Minibinder design against a DUF7344 domain-containing protein

The site on this DUF7344 domain-containing protein from Natrialbaceae mixes two kinds of chemistry. Its helices offer phenylalanine, valine and leucine side chains, while arginines and acidic residues lie among and around them. A binder has to cover the greasy surface without stranding charged groups away from water or a partner.

Target sequence: MDREETPREQFDEVFRALADRQRRIALACLLESERALTITELANEIIVREDETRETAPPAGELGRVRIELYHKQLPLLAESDLVRYSADRDRVEPTDRVDEIDSFLPVE

Starting design, a 67-residue minibinder: SPSGRPLSKEELERLKRLAQLYVEAERLGRERIKRFILEEVAKAESLEDLDRIIAEAERMVAEARAQ

Predicted structure:
């Protein structure tokens, strides 16, 4: 890769990543973990935190739905913004140093 | 490998603040404020730009809360 992104492109990518509640919850889960998480582990943690704010039990199949969203949408967007590292062949999700710099500001709203 | 250069701490803090204002605009049901933030961040090129956007978004949110 020989091209460098402009600040404008980086600002937009990071802002969009942080403007989604589920992605913010995912980042908080990763930062609280003492180890890399699998997609299934991360999905379970997200569901637990979303249940804390729900008035009803999560629907059946919620784990499968969240796993699919993580794999196809949320993790690719977070990786593009350099907020996570994700290896599909090892099934490991880790936060990057960029996330450490914003940890204190990741509310679960 | 990740694209672009690392953002500074100051840049990340401004983007986090803008995300917080975006969430508050969503809570207040103020689609115009949400759109303002999205469009201005997409055009921003500097820390000074981010500070100007934050100041205006804060004003808009404060006015919306006062209603």
């Amino acid at each position: 890769m020989d091209r460098e992104e402009t600040p404008r492109e980086q600002f937009d990518e990071v802002f969009r990543a942080l403007a989604d509640r589920q992605r913010r919850i995912a980042l908080a889960c990763l930062l609280e973990s003492e180890r890399a998480l699998t997609i299934t582990e991360l999905a379970n943690e997200i569901i637990v935190r979303e249940d804390e704010t729900r008035e009803t039990a999560p629907p059946a199949g919620e784990l499968g739905r969240v796993r699919i969203e993580l794999y196809h949408k949320q993790l690719p967007l977070l990786a593009e913004s350099d907020l996570v590292r994700y290896s599909a062949d090892r099934d490991r999700v880790e936060p990057t140093d960029r996330v450490d710099e914003i940890d204190s500001f990741l509310p679960v709203e | 490998s990740p694209s672009g250069r690392p953002l500074s701490k100051e840049e990340l803090e401004r983007l986090k603040r803008l995300a917080q204002l975006y969430v508050e605009a969503e809570r207040l049901g103020r689609e115009r404020i949400k759109r303002f933030i999205l469009e201005e961040v997409a055009k921003a090129e500097s820390l000074e730009d981010l500070d100007r956007i934050i100041a205006e978004a804060e004003r808009m949110v404060a006015e919306a809360r006062a209603q």

All structures here are computed predictions, and each outcome is a calculated assessment of the interface, not a measurement. Edits are made to the binder, and each variant is compared with the parent sequence, the best design up to that point.

The L15H variant underperforms in silico. Leu15, in the binder's first helix, lies against the target's Phe11 and Val14, and with histidine there the complex cannot be modelled reliably. A polar ring probably suits this hydrocarbon surface poorly.

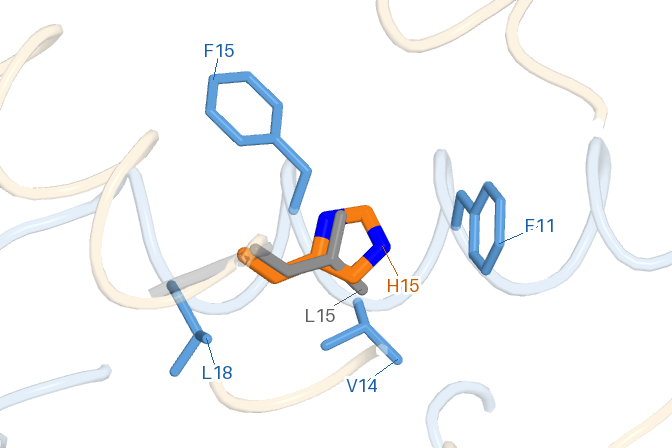
L15H laid onto the parent's pose near target Phe11, Val14, Phe15 and Leu18, with the old side chain gray, the new one orange and target residues blue. Throughout, dashed lines are the polar contacts of just the one model drawn; the text counts only contacts that most of the models share.

V41W also underperforms in silico. Val41, in the binder's second helix, rests on the target's Phe11 and Phe15. Tryptophan leaves the binding arrangement uncertain despite being hydrophobic, which suggests too little room for an indole.

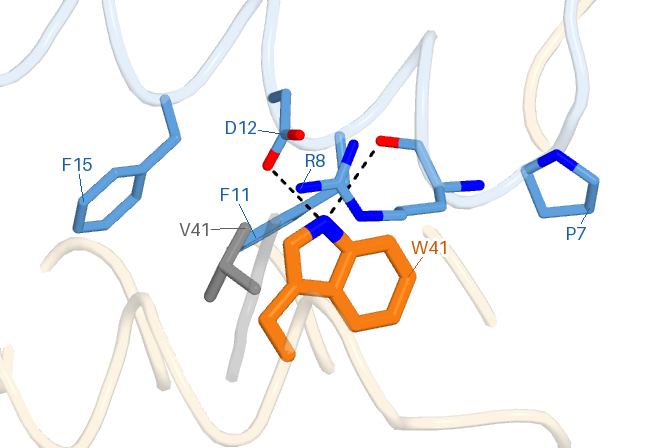
V41W with target Arg8, Phe11, Asp12 and Phe15.

With L7V, the design falls behind the parent sequence in silico. From the binder's N-terminal loop, Leu7 reaches the target's Gln10, Phe11, Val14 and Arg98. Valine yields no dependable pose, perhaps because it is too short to span them.

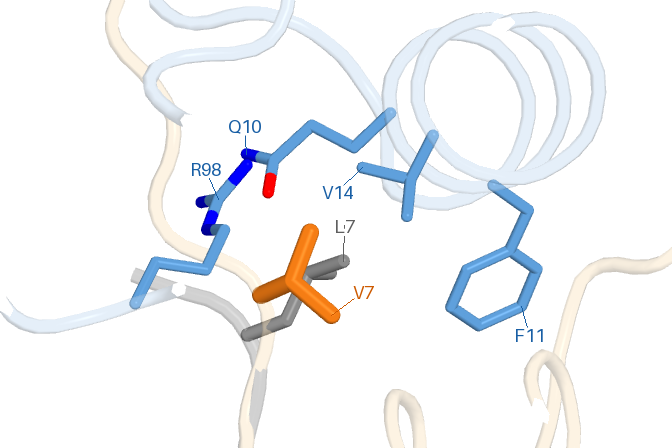
L7V laid onto the parent's pose by target Gln10, Phe11, Val14 and Arg98.

A44E underperforms in silico. Ala44, in the loop after the binder's second helix, touches the target's Phe11, and the glutamate variant has no convincing placement. A long, charged side chain may be hard to fit beside that ring.

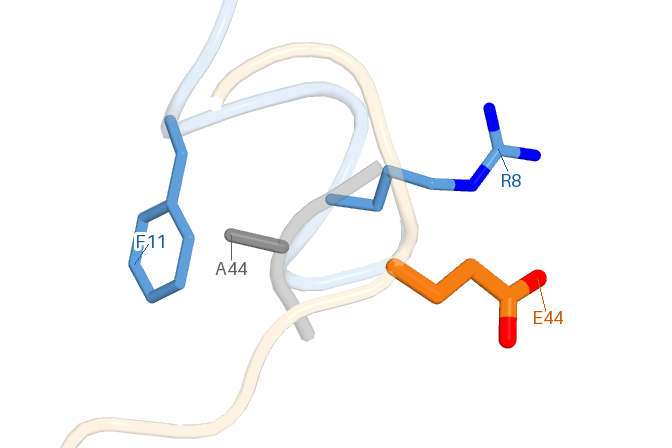
A44E laid onto the parent's pose beside target Arg8 and Phe11.

Q20E outperforms the parent sequence in silico and replaces it. Gln20, in the binder's first helix, only grazes the target's Phe105, and glutamate similarly brushes Arg24 and Val108. The binder's Ala19 and Val23 gain contact with the target's Ala19. Attraction to Arg24 may help, though no salt bridge appears.

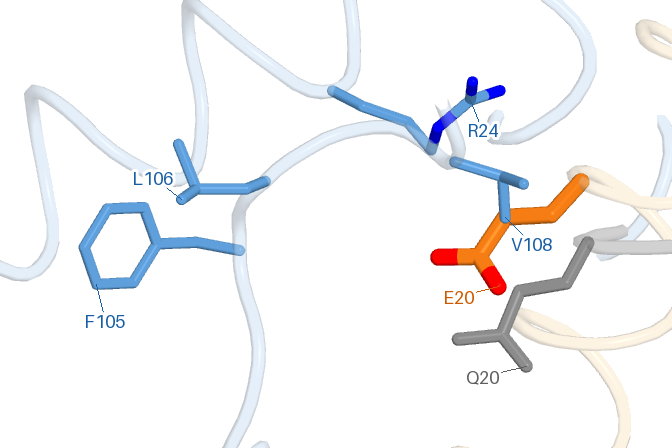
Q20E with target Arg24, Phe105 and Val108.

Together, L7H and L15Y underperform by a wide margin in silico. Both binder leucines lie on the target's Phe11 and Val14, and replacing them leaves no trustworthy pose. Each edit brings a polar group to a greasy patch, but their effects cannot be separated.

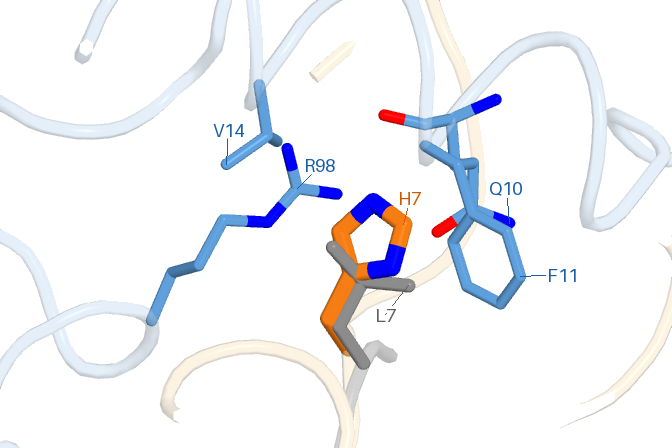
L7H laid onto the parent's pose near target Gln10, Phe11, Val14 and Arg98.

The K9Y variant underperforms in silico. Lys9, in the binder's first helix, skims the target's Glu101, while tyrosine finds no consistent partner. The binder's Ala19 and Val23 also lose packing around the target's Ala19. Removing a positive charge near Glu101 may matter, but so faint a contact explains little.

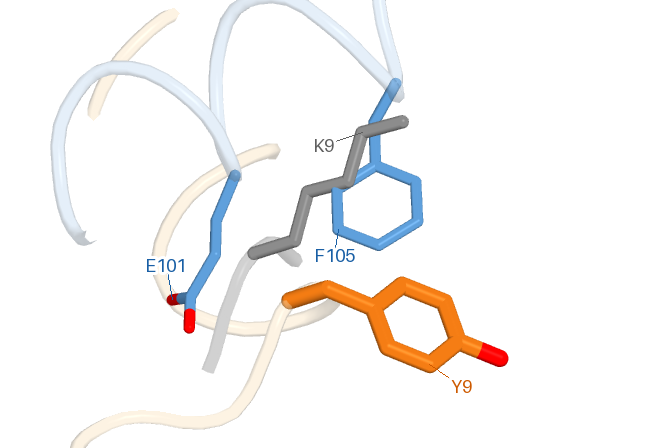
K9Y with target Glu101 and Phe105.

L50D outperforms the parent sequence by a large margin in silico and is carried forward. Leu50, in the binder's third helix, packs against the target's Phe11. Aspartate keeps that contact and adds a salt bridge to the target's Arg8, a likely source of the gain. The pose also shifts: the binder's Arg14 meets the target's Phe11, while binder Leu7 and Leu12 leave target Val14 and Ile102, respectively.

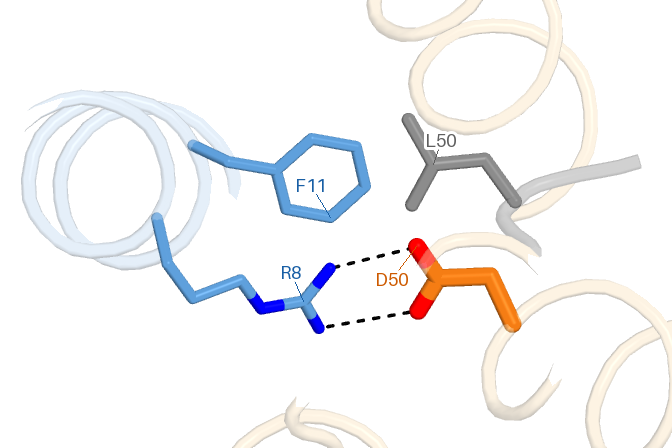
L50D with target Arg8 and Phe11.

S1A performs about level with the parent sequence in silico and is not kept. The binder's terminal serine hydrogen-bonds to the target's Asp82, whereas alanine makes no lasting contact. That bond seems dispensable, as bonds at flexible chain ends often are.

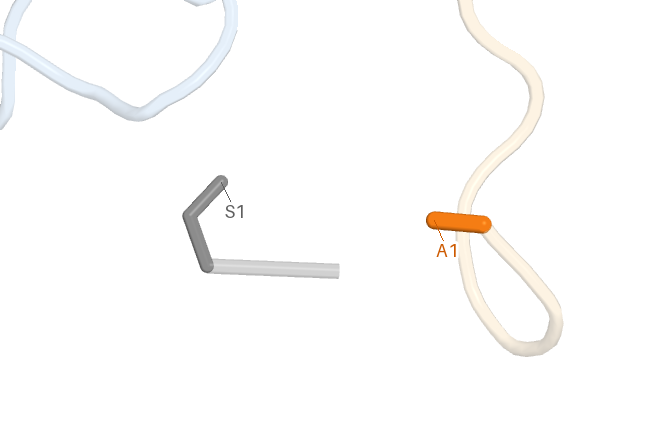
S1A, with the parent laid onto the variant's pose and no target residue near enough to draw.

E26K underperforms heavily in silico. Glu26, in the binder's first helix, forms a salt bridge with the target's Arg24, and lysine leaves the pose unresolved. Reversing the charge presumably turns attraction into repulsion.

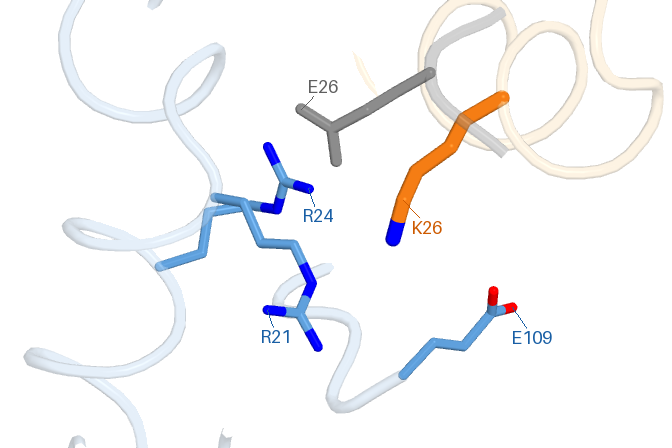
E26K with target Arg21, Arg24 and Glu109.

The pair A44K and D50W falls far behind in silico. In the parent sequence, the target's Arg8 hydrogen-bonds to the backbone of binder Ala44 and pairs with binder Asp50. The variant cannot be placed with confidence. Losing the acid and adding a positive charge near Arg8 could both hurt, and neither is tested alone.

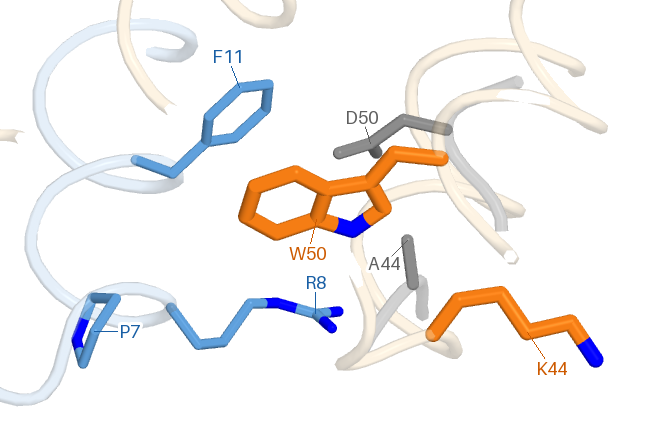
D50W and A44K with target Pro7, Arg8 and Phe11.

L7Y underperforms badly in silico. The binder's Leu7 now packs only against the target's Gln10. Tyrosine hydrogen-bonds to that residue's backbone and reaches the target's Phe11 and Glu101. However, the binder's Glu11 and Arg14 come off Phe11, and its Arg5 loses a backbone hydrogen bond to the target's Arg98. Accommodating the phenol may cost more than its new contacts return.

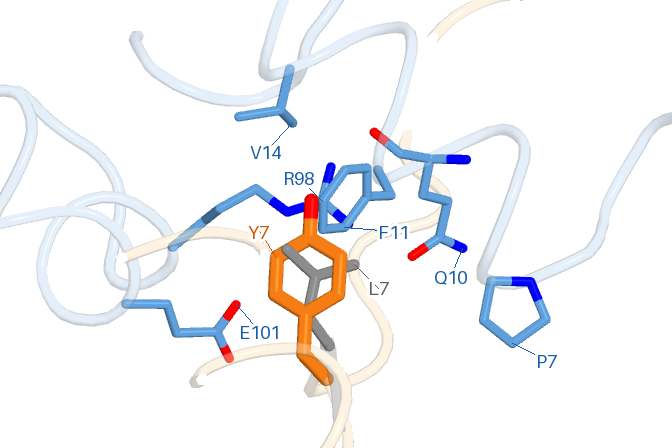
L7Y with target Gln10, Phe11, Val14, Arg98 and Glu101.

Combining L7F and A19L gives a variant that outperforms in silico and becomes the parent sequence. Where Leu7 meets only the target's Gln10, Phe7 also covers Phe11, Val14 and Arg98, with a backbone hydrogen bond to Glu101. In the binder's first helix, Ala19 scarcely reaches the target's Phe15 and Leu18, whereas Leu19 settles against the target's Leu18, Arg24 and Phe105. A few contacts are lost elsewhere. Fuller nonpolar packing plausibly explains the gain, though the credit cannot be divided.

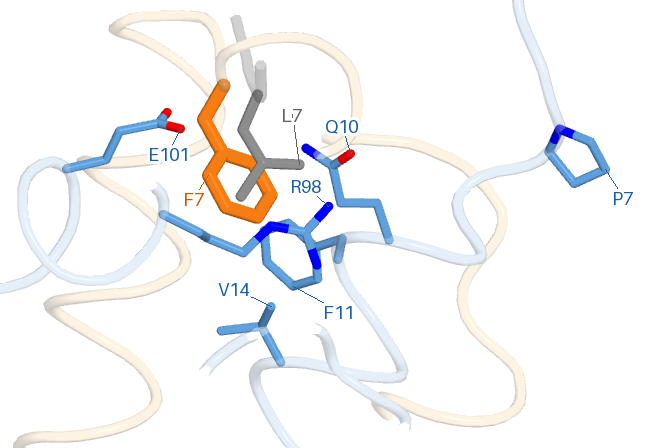
L7F with target Gln10, Phe11, Val14, Arg98 and Glu101.

F7V with S46N underperforms in silico. The binder's Val7 retains the target's Gln10 and Phe11 but gives up Val14, Arg98 and Glu101. Binder loop position 46 just brushes the target's Arg8 as either serine or asparagine. The shorter side chain at 7 is the likelier cause, in line with L7V.

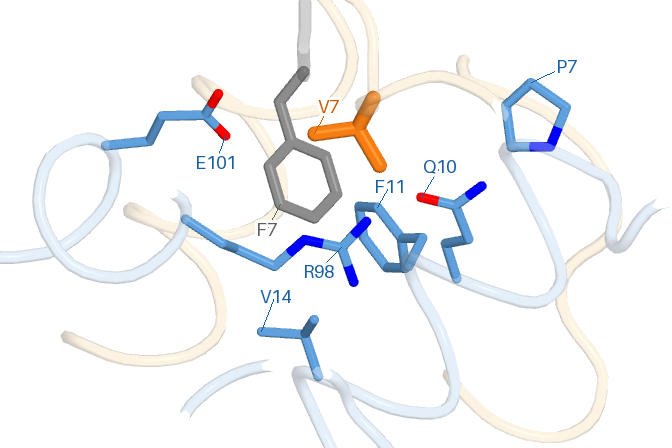
F7V with target Gln10, Phe11, Val14, Arg98 and Glu101.

G4D with S46H roughly matches the parent sequence in silico and is not adopted. The binder's Gly4 lightly touches the target's Gln10 and Arg98, and aspartate holds no steady contact. His46, like serine, only skims the target's Arg8. Both loop positions appear peripheral.

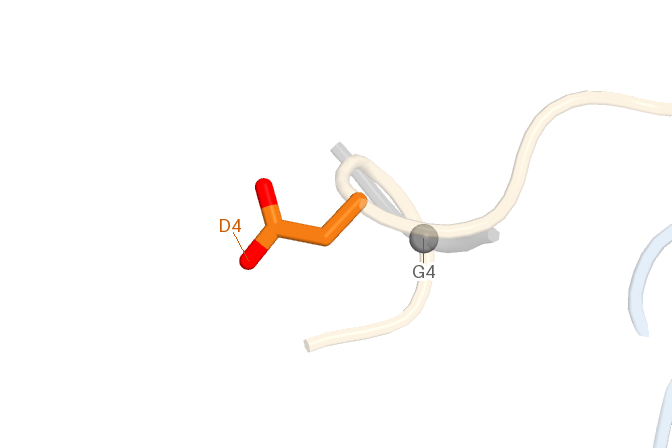
G4D, with the parent laid onto the variant's pose and no target residue close enough to show.

F7Y underperforms in silico. Tyrosine keeps the contacts with the target's Phe11, Arg98 and Glu101 but loses Gln10 and Val14, and the binder's Glu11 again leaves Phe11. Since the edit adds only a hydroxyl, this spot seems to prefer an entirely nonpolar ring.

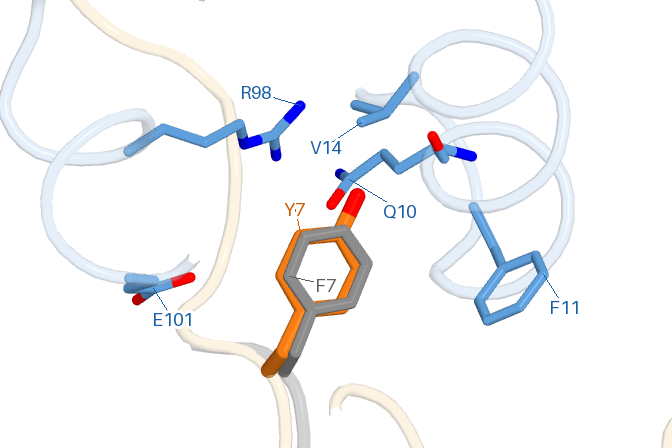
F7Y with target Gln10, Phe11, Val14, Arg98 and Glu101.

A44S ties approximately with the parent sequence in silico, so alanine stays. The binder's Ala44 makes only glancing contact with the target's Arg8, and serine hydrogen-bonds to it. A small polar residue seems tolerated, but its bond may do little more than replace one to water.

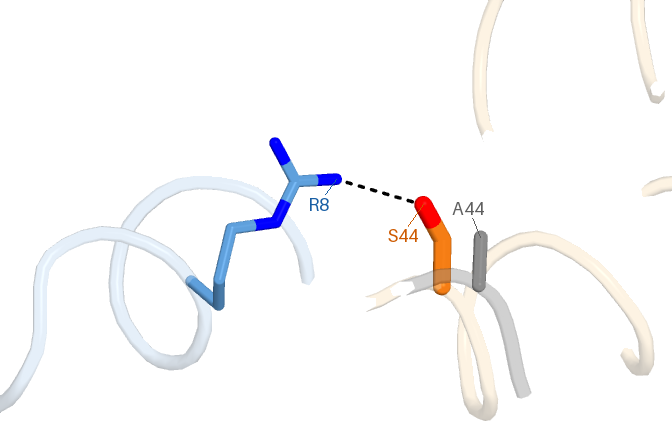
A44S beside target Arg8.

The best design overall carries L7F, A19L, Q20E and L50D. It far outperforms the starting design in silico, and its interface is predicted with confidence.

Final sequence: SPSGRPFSKEELERLKRLLELYVEAERLGRERIKRFILEEVAKAESLEDDDRIIAEAERMVAEARAQ

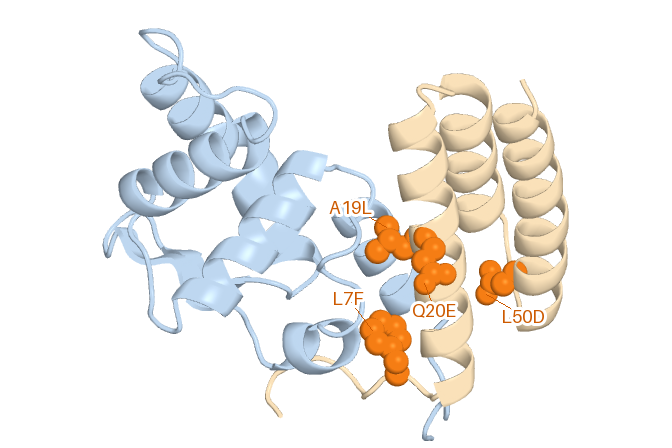
The whole final complex, with the target pale blue, the binder pale orange and side chains that differ from the start as orange spheres.

The predictions favor a nonpolar center covering the target's Phe11 and Phe15, supplied by the binder's Leu15, Leu18, Tyr22, Ile37, Leu38 and Val41. Of these, only 15 and 41 are varied, and leucine and valine remain preferred. At binder position 7, phenylalanine spans the target surface from Gln10 to Arg98, and it is favored in combination with leucine at 19, which reaches the target's Leu18 and Phe105.

Around that center, the models favor acids facing the target's arginines: binder Asp50 for Arg8, and binder Glu26 for Arg24, with Glu20 nearby. Small residues suit binder position 44, while 1, 4 and 46 appear tolerant of the edits tried. The predictions argue against valine or tyrosine at binder position 7, tyrosine at 9, polar rings at 15, a bulky ring at 41, long charged side chains at 44, and lysine facing the target's Arg24.